Fitting a nanobody to a bacterial DUF4440 protein

This site on a bacterial DUF4440 domain-containing protein poses a problem of mixed chemistry. Aromatic and aliphatic side chains, which favor burial, lie among charged and polar groups that need partners if a binder displaces their water.

The target sequence is MTKMPWRHSIPNTRRRSKTTISPSWIVSWPILADDFALVTGLGKTYTKTDLLNEARSKRTVYEHQEDSAQKVRVWGDTAVVTALLWAKGTEEGKPFDYKLWFSDTYVRTPAGWRYVFGQASTRLPKAP

The starting nanobody is QVQLQESGGGLVQAGGSLRLTCALSERISGGYVLGWFRQPPGKEREFVASLLLQLNYPHYTDSVKGRFTISRDNAENTLYLQMNSLKTEDTAVYYCAAFNLDYDEPFKVAEYWGQGTQVTVSS

Predicted complex (target, then binder):
Amino acid sequence: MTKMPWRHSIPNTRRRSKTTISPSWIVSWPILADDFALVTGLGKTYTKTDLLNEARSKRTVYEHQEDSAQKVRVWGDTAVVTALLWAKGTEEGKPFDYKLWFSDTYVRTPAGWRYVFGQASTRLPKAP
Amino acid sequence: QVQLQESGGGLVQAGGSLRLTCALSERISGGYVLGWFRQPPGKEREFVASLLLQLNYPHYTDSVKGRFTISRDNAENTLYLQMNSLKTEDTAVYYCAAFNLDYDEPFKVAEYWGQGTQVTVSS
């Protein structure tokens, strides 16, 4: 009687936790291009298919996830956003606190802007 | 941690209008995508609209284009969904959501959801 559900990403996916994929709903949005790619600072590439099939086995709790120094540059149907990310929180009980620079590339299609490519730096060194 | 709270749902006749409000517990930056989803009776949750904050650009599912408008009041830290020309098929629980990307290794998505607000459109 009390359940329905929706609340959100289902915190308890016990019936499906081991054998099913619970992708982030962001990948179901029209914002991601079919040929989307993100290259991390360590050189690993994540495609739209990787995001759709990623299994979430760990819980990340963010205290901060904020952009600063954002700049947007537009050339016709192409936009590039650069910014400094600050991310702080815990992942599976282990703390993290880092910054990195990233760029996101968007292309305007007849159906609207689409996110086509992202590139991130490695984590910036902590100040001495 | 961002917390989301929807309001503004209710019962309305077809052809009517409602405005949903989503209060966010914290100011958020341009790295987030804010959105509205809905779950019709007996169906899976589905995308309705989103706002890409980096470009201040909205996206809509086809069935609501021209009728629904997503917008944000940065000063009041709120997201809105103006729903006009409502149809019985718009009946659903509506959820506000916020997403951001973790650009580090391993790649992951931060996502936060409200508890939902019921919209019922009667003929």

Residues are numbered sequentially along each chain, without an antibody numbering scheme. All structures and binding outcomes here are computed, not measured. Each trial alters the best design so far, the parent sequence, which is replaced only when a variant improves on it.

What does G31D do in the binder's CDR1? Predicted binding is much weaker, and no reliable pose emerges. The glycine's backbone hydrogen-bonds to target D67, so aspartate probably brings crowding and a like charge to an acidic patch.

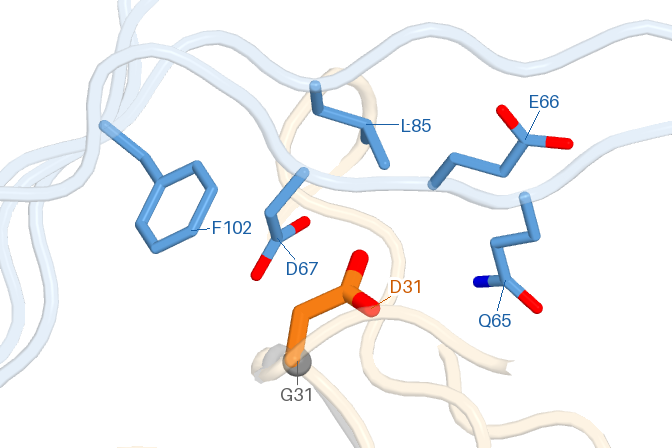
G31D overlaid on the parent pose near target E66 and D67, with the old side chain gray, the new one orange and target residues blue. In every panel, a dashed line is a polar contact in that particular model; the text counts only contacts that most of the models share.

How do L55F in CDR2 and F107L in CDR3 fare together? The pair is predicted to be strongly deleterious. F55 keeps the leucine's contacts with target A79, Y106 and W113 and adds V72 and V81, while L107 retains target Y46 and L51 and adds D50. The pose shifts, however, and these added contacts do not explain the loss.

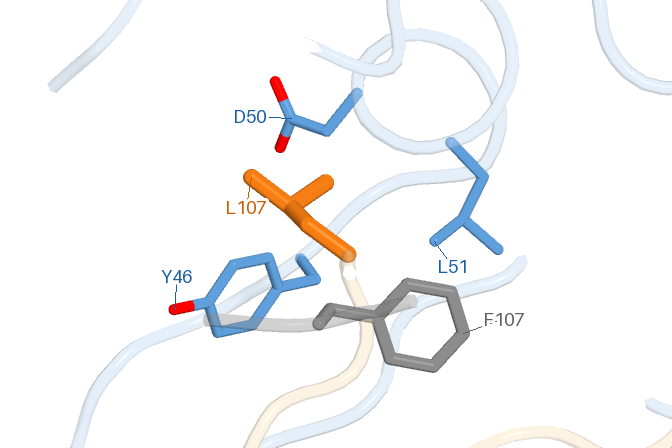
F107L beside target Y46, D50 and L51, with the parent overlaid on the new pose.

What about F99L with F107P, both in CDR3? Predicted affinity is higher, and both changes enter the parent sequence. L99 gives up target W25 but stays against I26 and W29. P107 keeps target Y46 and L51 and also reaches L38 and T40. Proline's compact ring may suit this patch and stiffen the loop, though neither change is tested alone.

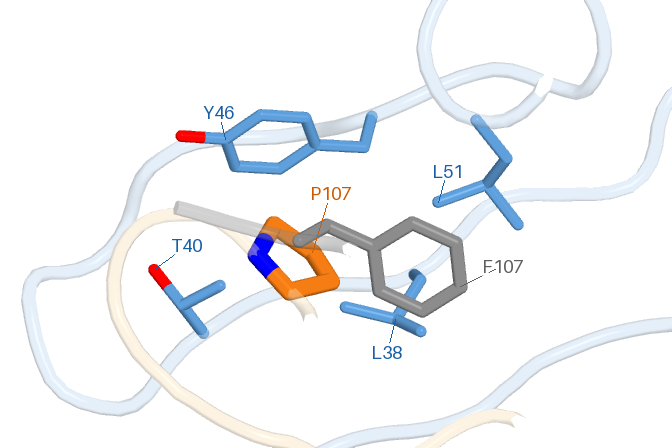
F107P with target L38, T40, Y46 and L51.

Does E105D matter in CDR3? It is predicted to be neutral, so glutamate stays. Both acids hydrogen-bond to target T40 and Y46 and lie against L42, suggesting that the shorter one can do the same job.

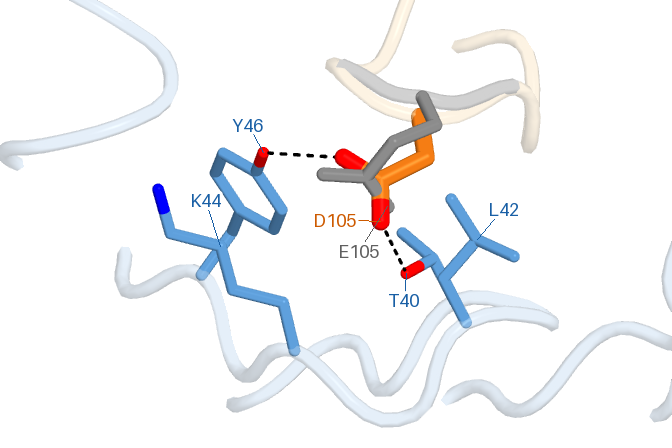
E105D near target T40, L42 and Y46.

What happens with N100F in CDR3? The change is predicted to stabilize the complex and is carried forward. Asparagine hydrogen-bonds to target Y62 and Q65, whereas phenylalanine rests against Q65 and L85. Binder Y112 now bonds to Q65, so the ring plausibly adds nonpolar burial while the glutamine still has a partner.

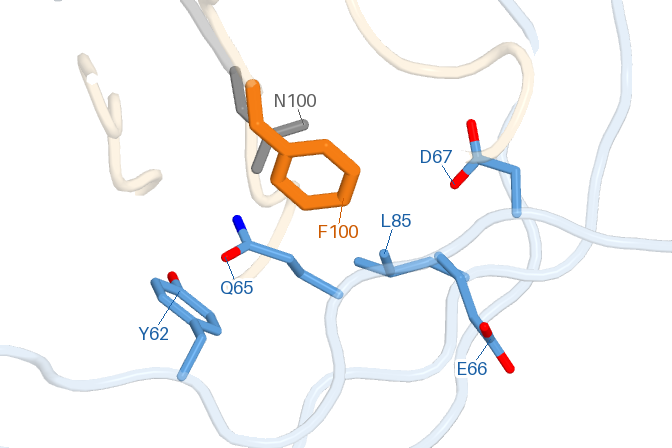
N100F among target Y62, Q65 and L85.

How does E111W, late in CDR3, affect binding? Predicted affinity is about the same, and the change is set aside. Glutamate hydrogen-bonds to target S24 and the W25 backbone, while tryptophan only leans on W25. Aromatic contact may offset the lost bonds.

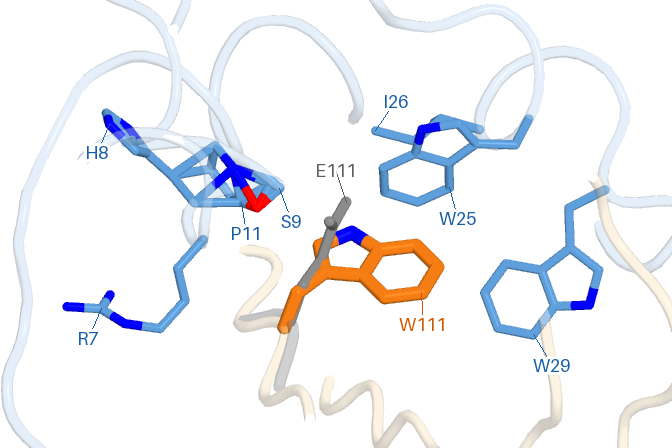
E111W near target W25, I26 and W29.

What does F100I do in CDR3? It is predicted to weaken binding sharply, leaving no dependable pose. The ring's contacts with target Q65 and L85 cannot be the whole explanation, since asparagine also gives a pose. Isoleucine, unlike either, branches right next to the backbone and may distort the loop.

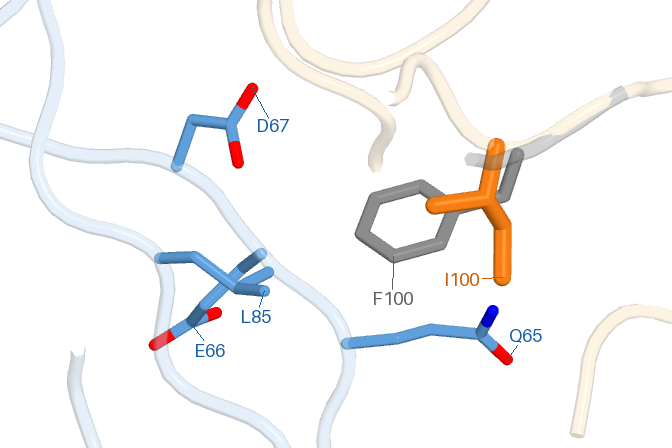
F100I overlaid on the parent pose near target Q65 and L85.

How does Y57L in CDR2 combine with L99A in CDR3? Predicted binding is far weaker. L57 keeps target W113 but loses the tyrosine's contact with G112. A99 touches target W25 and W29, where L99 has no consistent contact in this parent. The pose moves and binder S29 leaves target E66 and D67, perhaps because the smaller side chains seat the loops differently.

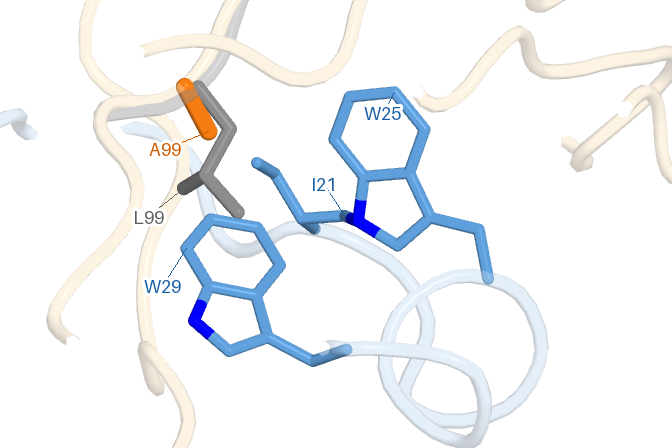
L99A near target W25 and W29, with the parent overlaid on the new pose.

And L55A with H59N, both in CDR2? Together they are predicted to destabilize the complex. Alanine loses the leucine's hold on target A79, Y106 and W113. N59 keeps the histidine's hydrogen bond to the target W113 backbone and touches G112, but loses P30 and the bond to R114. The pose shifts, and either loss could be responsible.

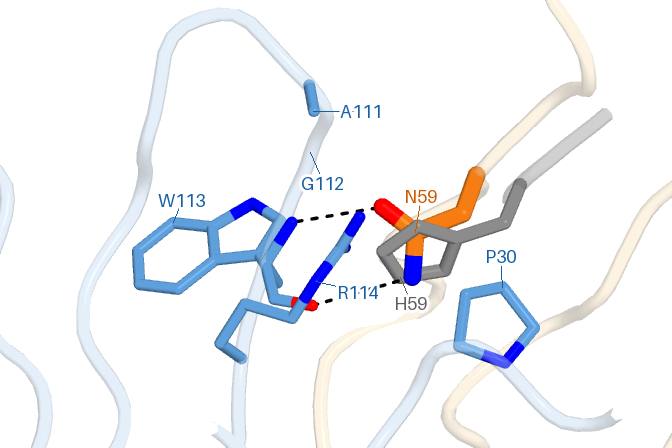
H59N among target P30, G112, W113 and R114.

What follows from G30I in CDR1 and Y57W in CDR2? Predicted affinity is drastically lower, with no trustworthy pose. G30 only grazes target D67 and Q70, while Y57 lies against target G112 and W113. Extra bulk at either place, or the loss of glycine's flexibility, could be the cause.

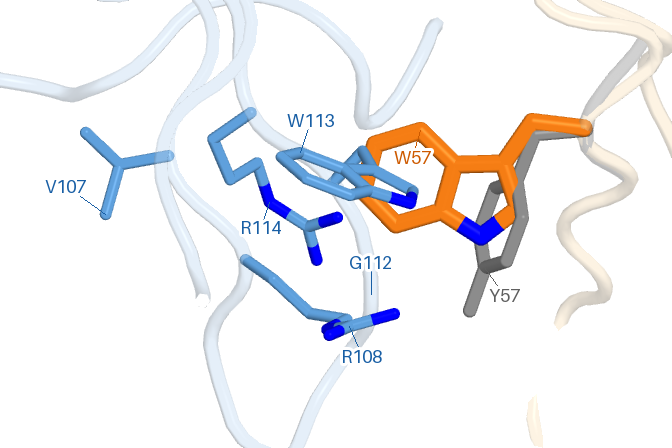
Y57W overlaid on the parent pose beside target G112 and W113.

What is the effect of G35L, at the end of CDR1? It is predicted to be severely deleterious, and the complex has no well-defined pose. Glycine just brushes target W29, and its lack of a side chain probably leaves room that the indole ring needs.

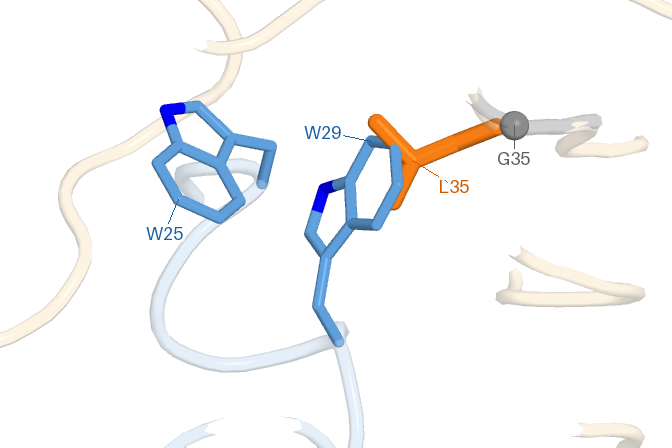
G35L overlaid on the parent pose near target W25 and W29.

How does CDR3 respond to D102N with E105P? Predicted binding is weaker. N102 keeps a hydrogen bond to target Y62 and swaps one with Y98 for one with Q65. P105 loses the glutamate's bonds to target T40 and Y46 and only skims R123. That looks the costlier change, though the pairing leaves it unproven.

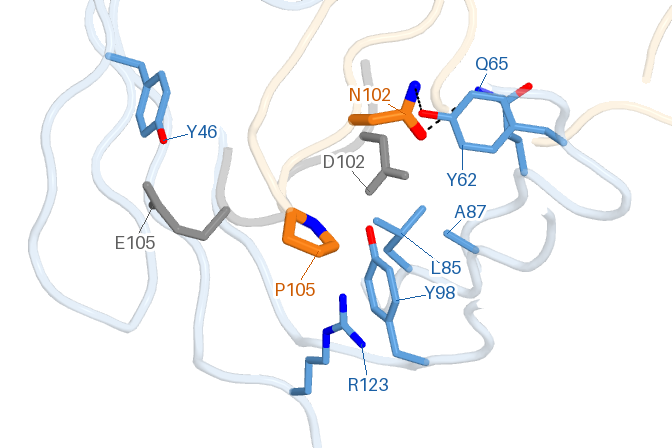
D102N and E105P with target Y46, Y62, Q65, Y98 and R123.

What about D102V with D104G in the same loop? The pair is predicted to strengthen binding and joins the parent sequence. Position 102 trades hydrogen bonds to target Y62 and Y98 for packing against target D67, L85 and F102. Position 104 gives up a salt bridge with target R123, and the glycine sits lightly by target L85, Y98 and L100. Shedding these charges may let the loop settle onto a largely nonpolar surface.

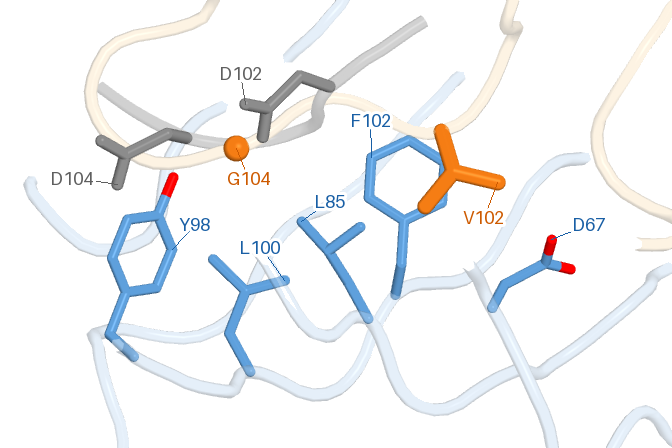
D102V and D104G near target D67, L85, Y98 and F102, with the parent overlaid on the new pose.

Does Y57I make a difference in CDR2? It is predicted to be neutral, and tyrosine remains. Isoleucine loses target G112 but still meets target W113, so an aromatic ring seems dispensable here.

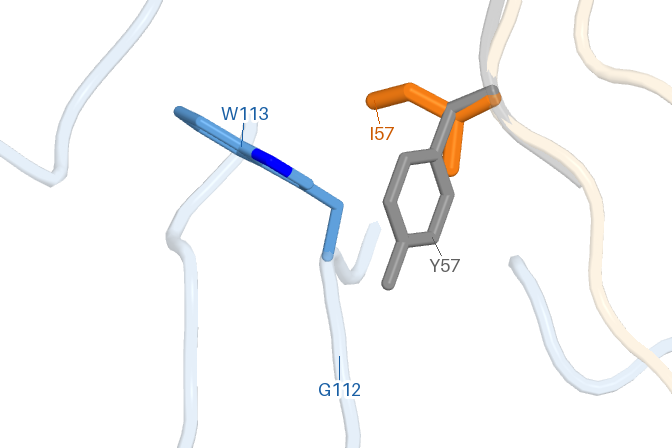
Y57I beside target G112 and W113.

What does L99I do in CDR3? Predicted affinity is lower. Leucine touches target W29, whereas isoleucine touches I26, and binder E111 loses its hydrogen bond to W29. The two side chains are isomers, so shape is the likely cause.

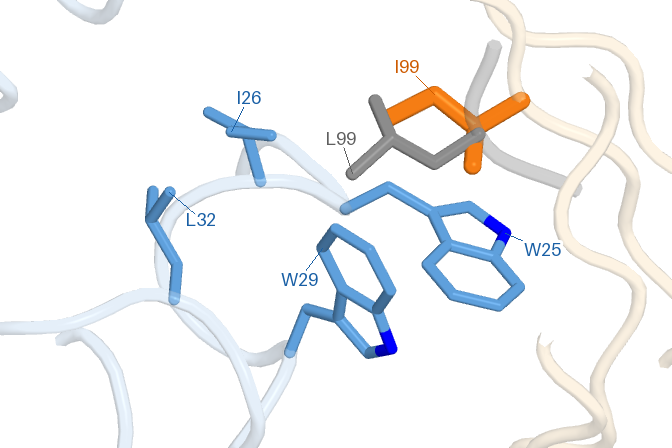
L99I near target I26 and W29.

How does Y103V fare in CDR3? It is predicted to destabilize the complex. Valine keeps target L38 and F102 and gains A120, but loses the tyrosine's contacts with target L51 and Y115. It is probably too short to span this hydrophobic patch.

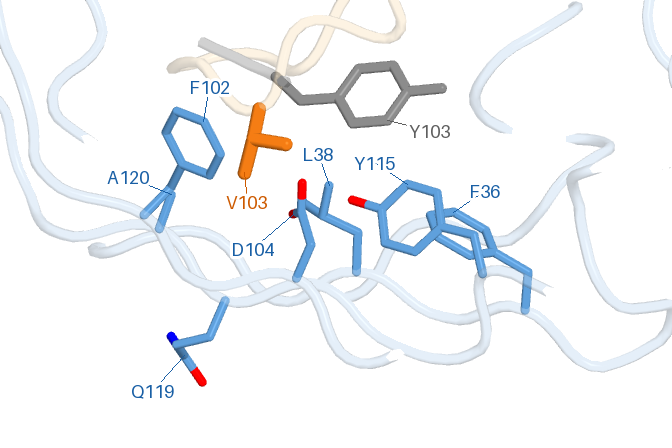
Y103V among target L38, F102, Y115 and A120.

The best design carries F99L, N100F, D102V, D104G and F107P, and its predicted binding is much stronger than that of the starting nanobody.

Its sequence is QVQLQESGGGLVQAGGSLRLTCALSERISGGYVLGWFRQPPGKEREFVASLLLQLNYPHYTDSVKGRFTISRDNAENTLYLQMNSLKTEDTAVYYCAALFLVYGEPPKVAEYWGQGTQVTVSS

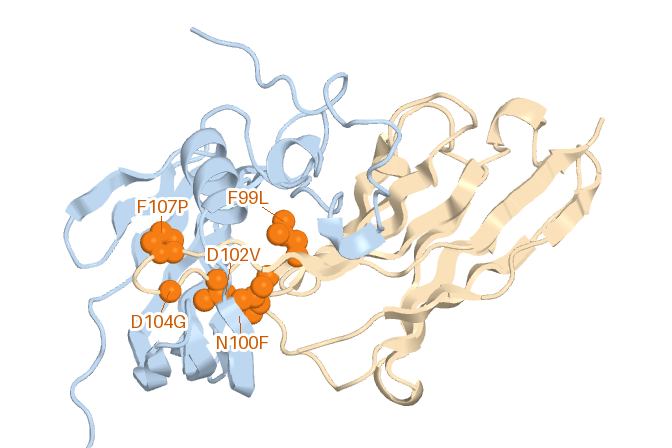
The final complex, with the target pale blue, the binder pale orange and side chains that differ from the start as orange spheres.

For this target, the predictions favor a CDR3 with well-shaped hydrophobic side chains. Binder position 100 does best with an aromatic ring against target Q65 and L85, and 103 with a large ring reaching target L38, L51 and Y115. Leucine at 99 and proline at 107 are favored as a pair, as are valine at 102 and glycine at 104. Either acid serves at 105, near target T40 and Y46.

In CDR2, the predictions support keeping L55 and H59 against the region around target W113, while 57 accepts tyrosine or isoleucine. They argue against isoleucine at 99 or 100, valine at 103, aspartate at 31 and leucine at 35. At those last two positions, the best fit seen against target D67 and W29 comes from having no side chain at all.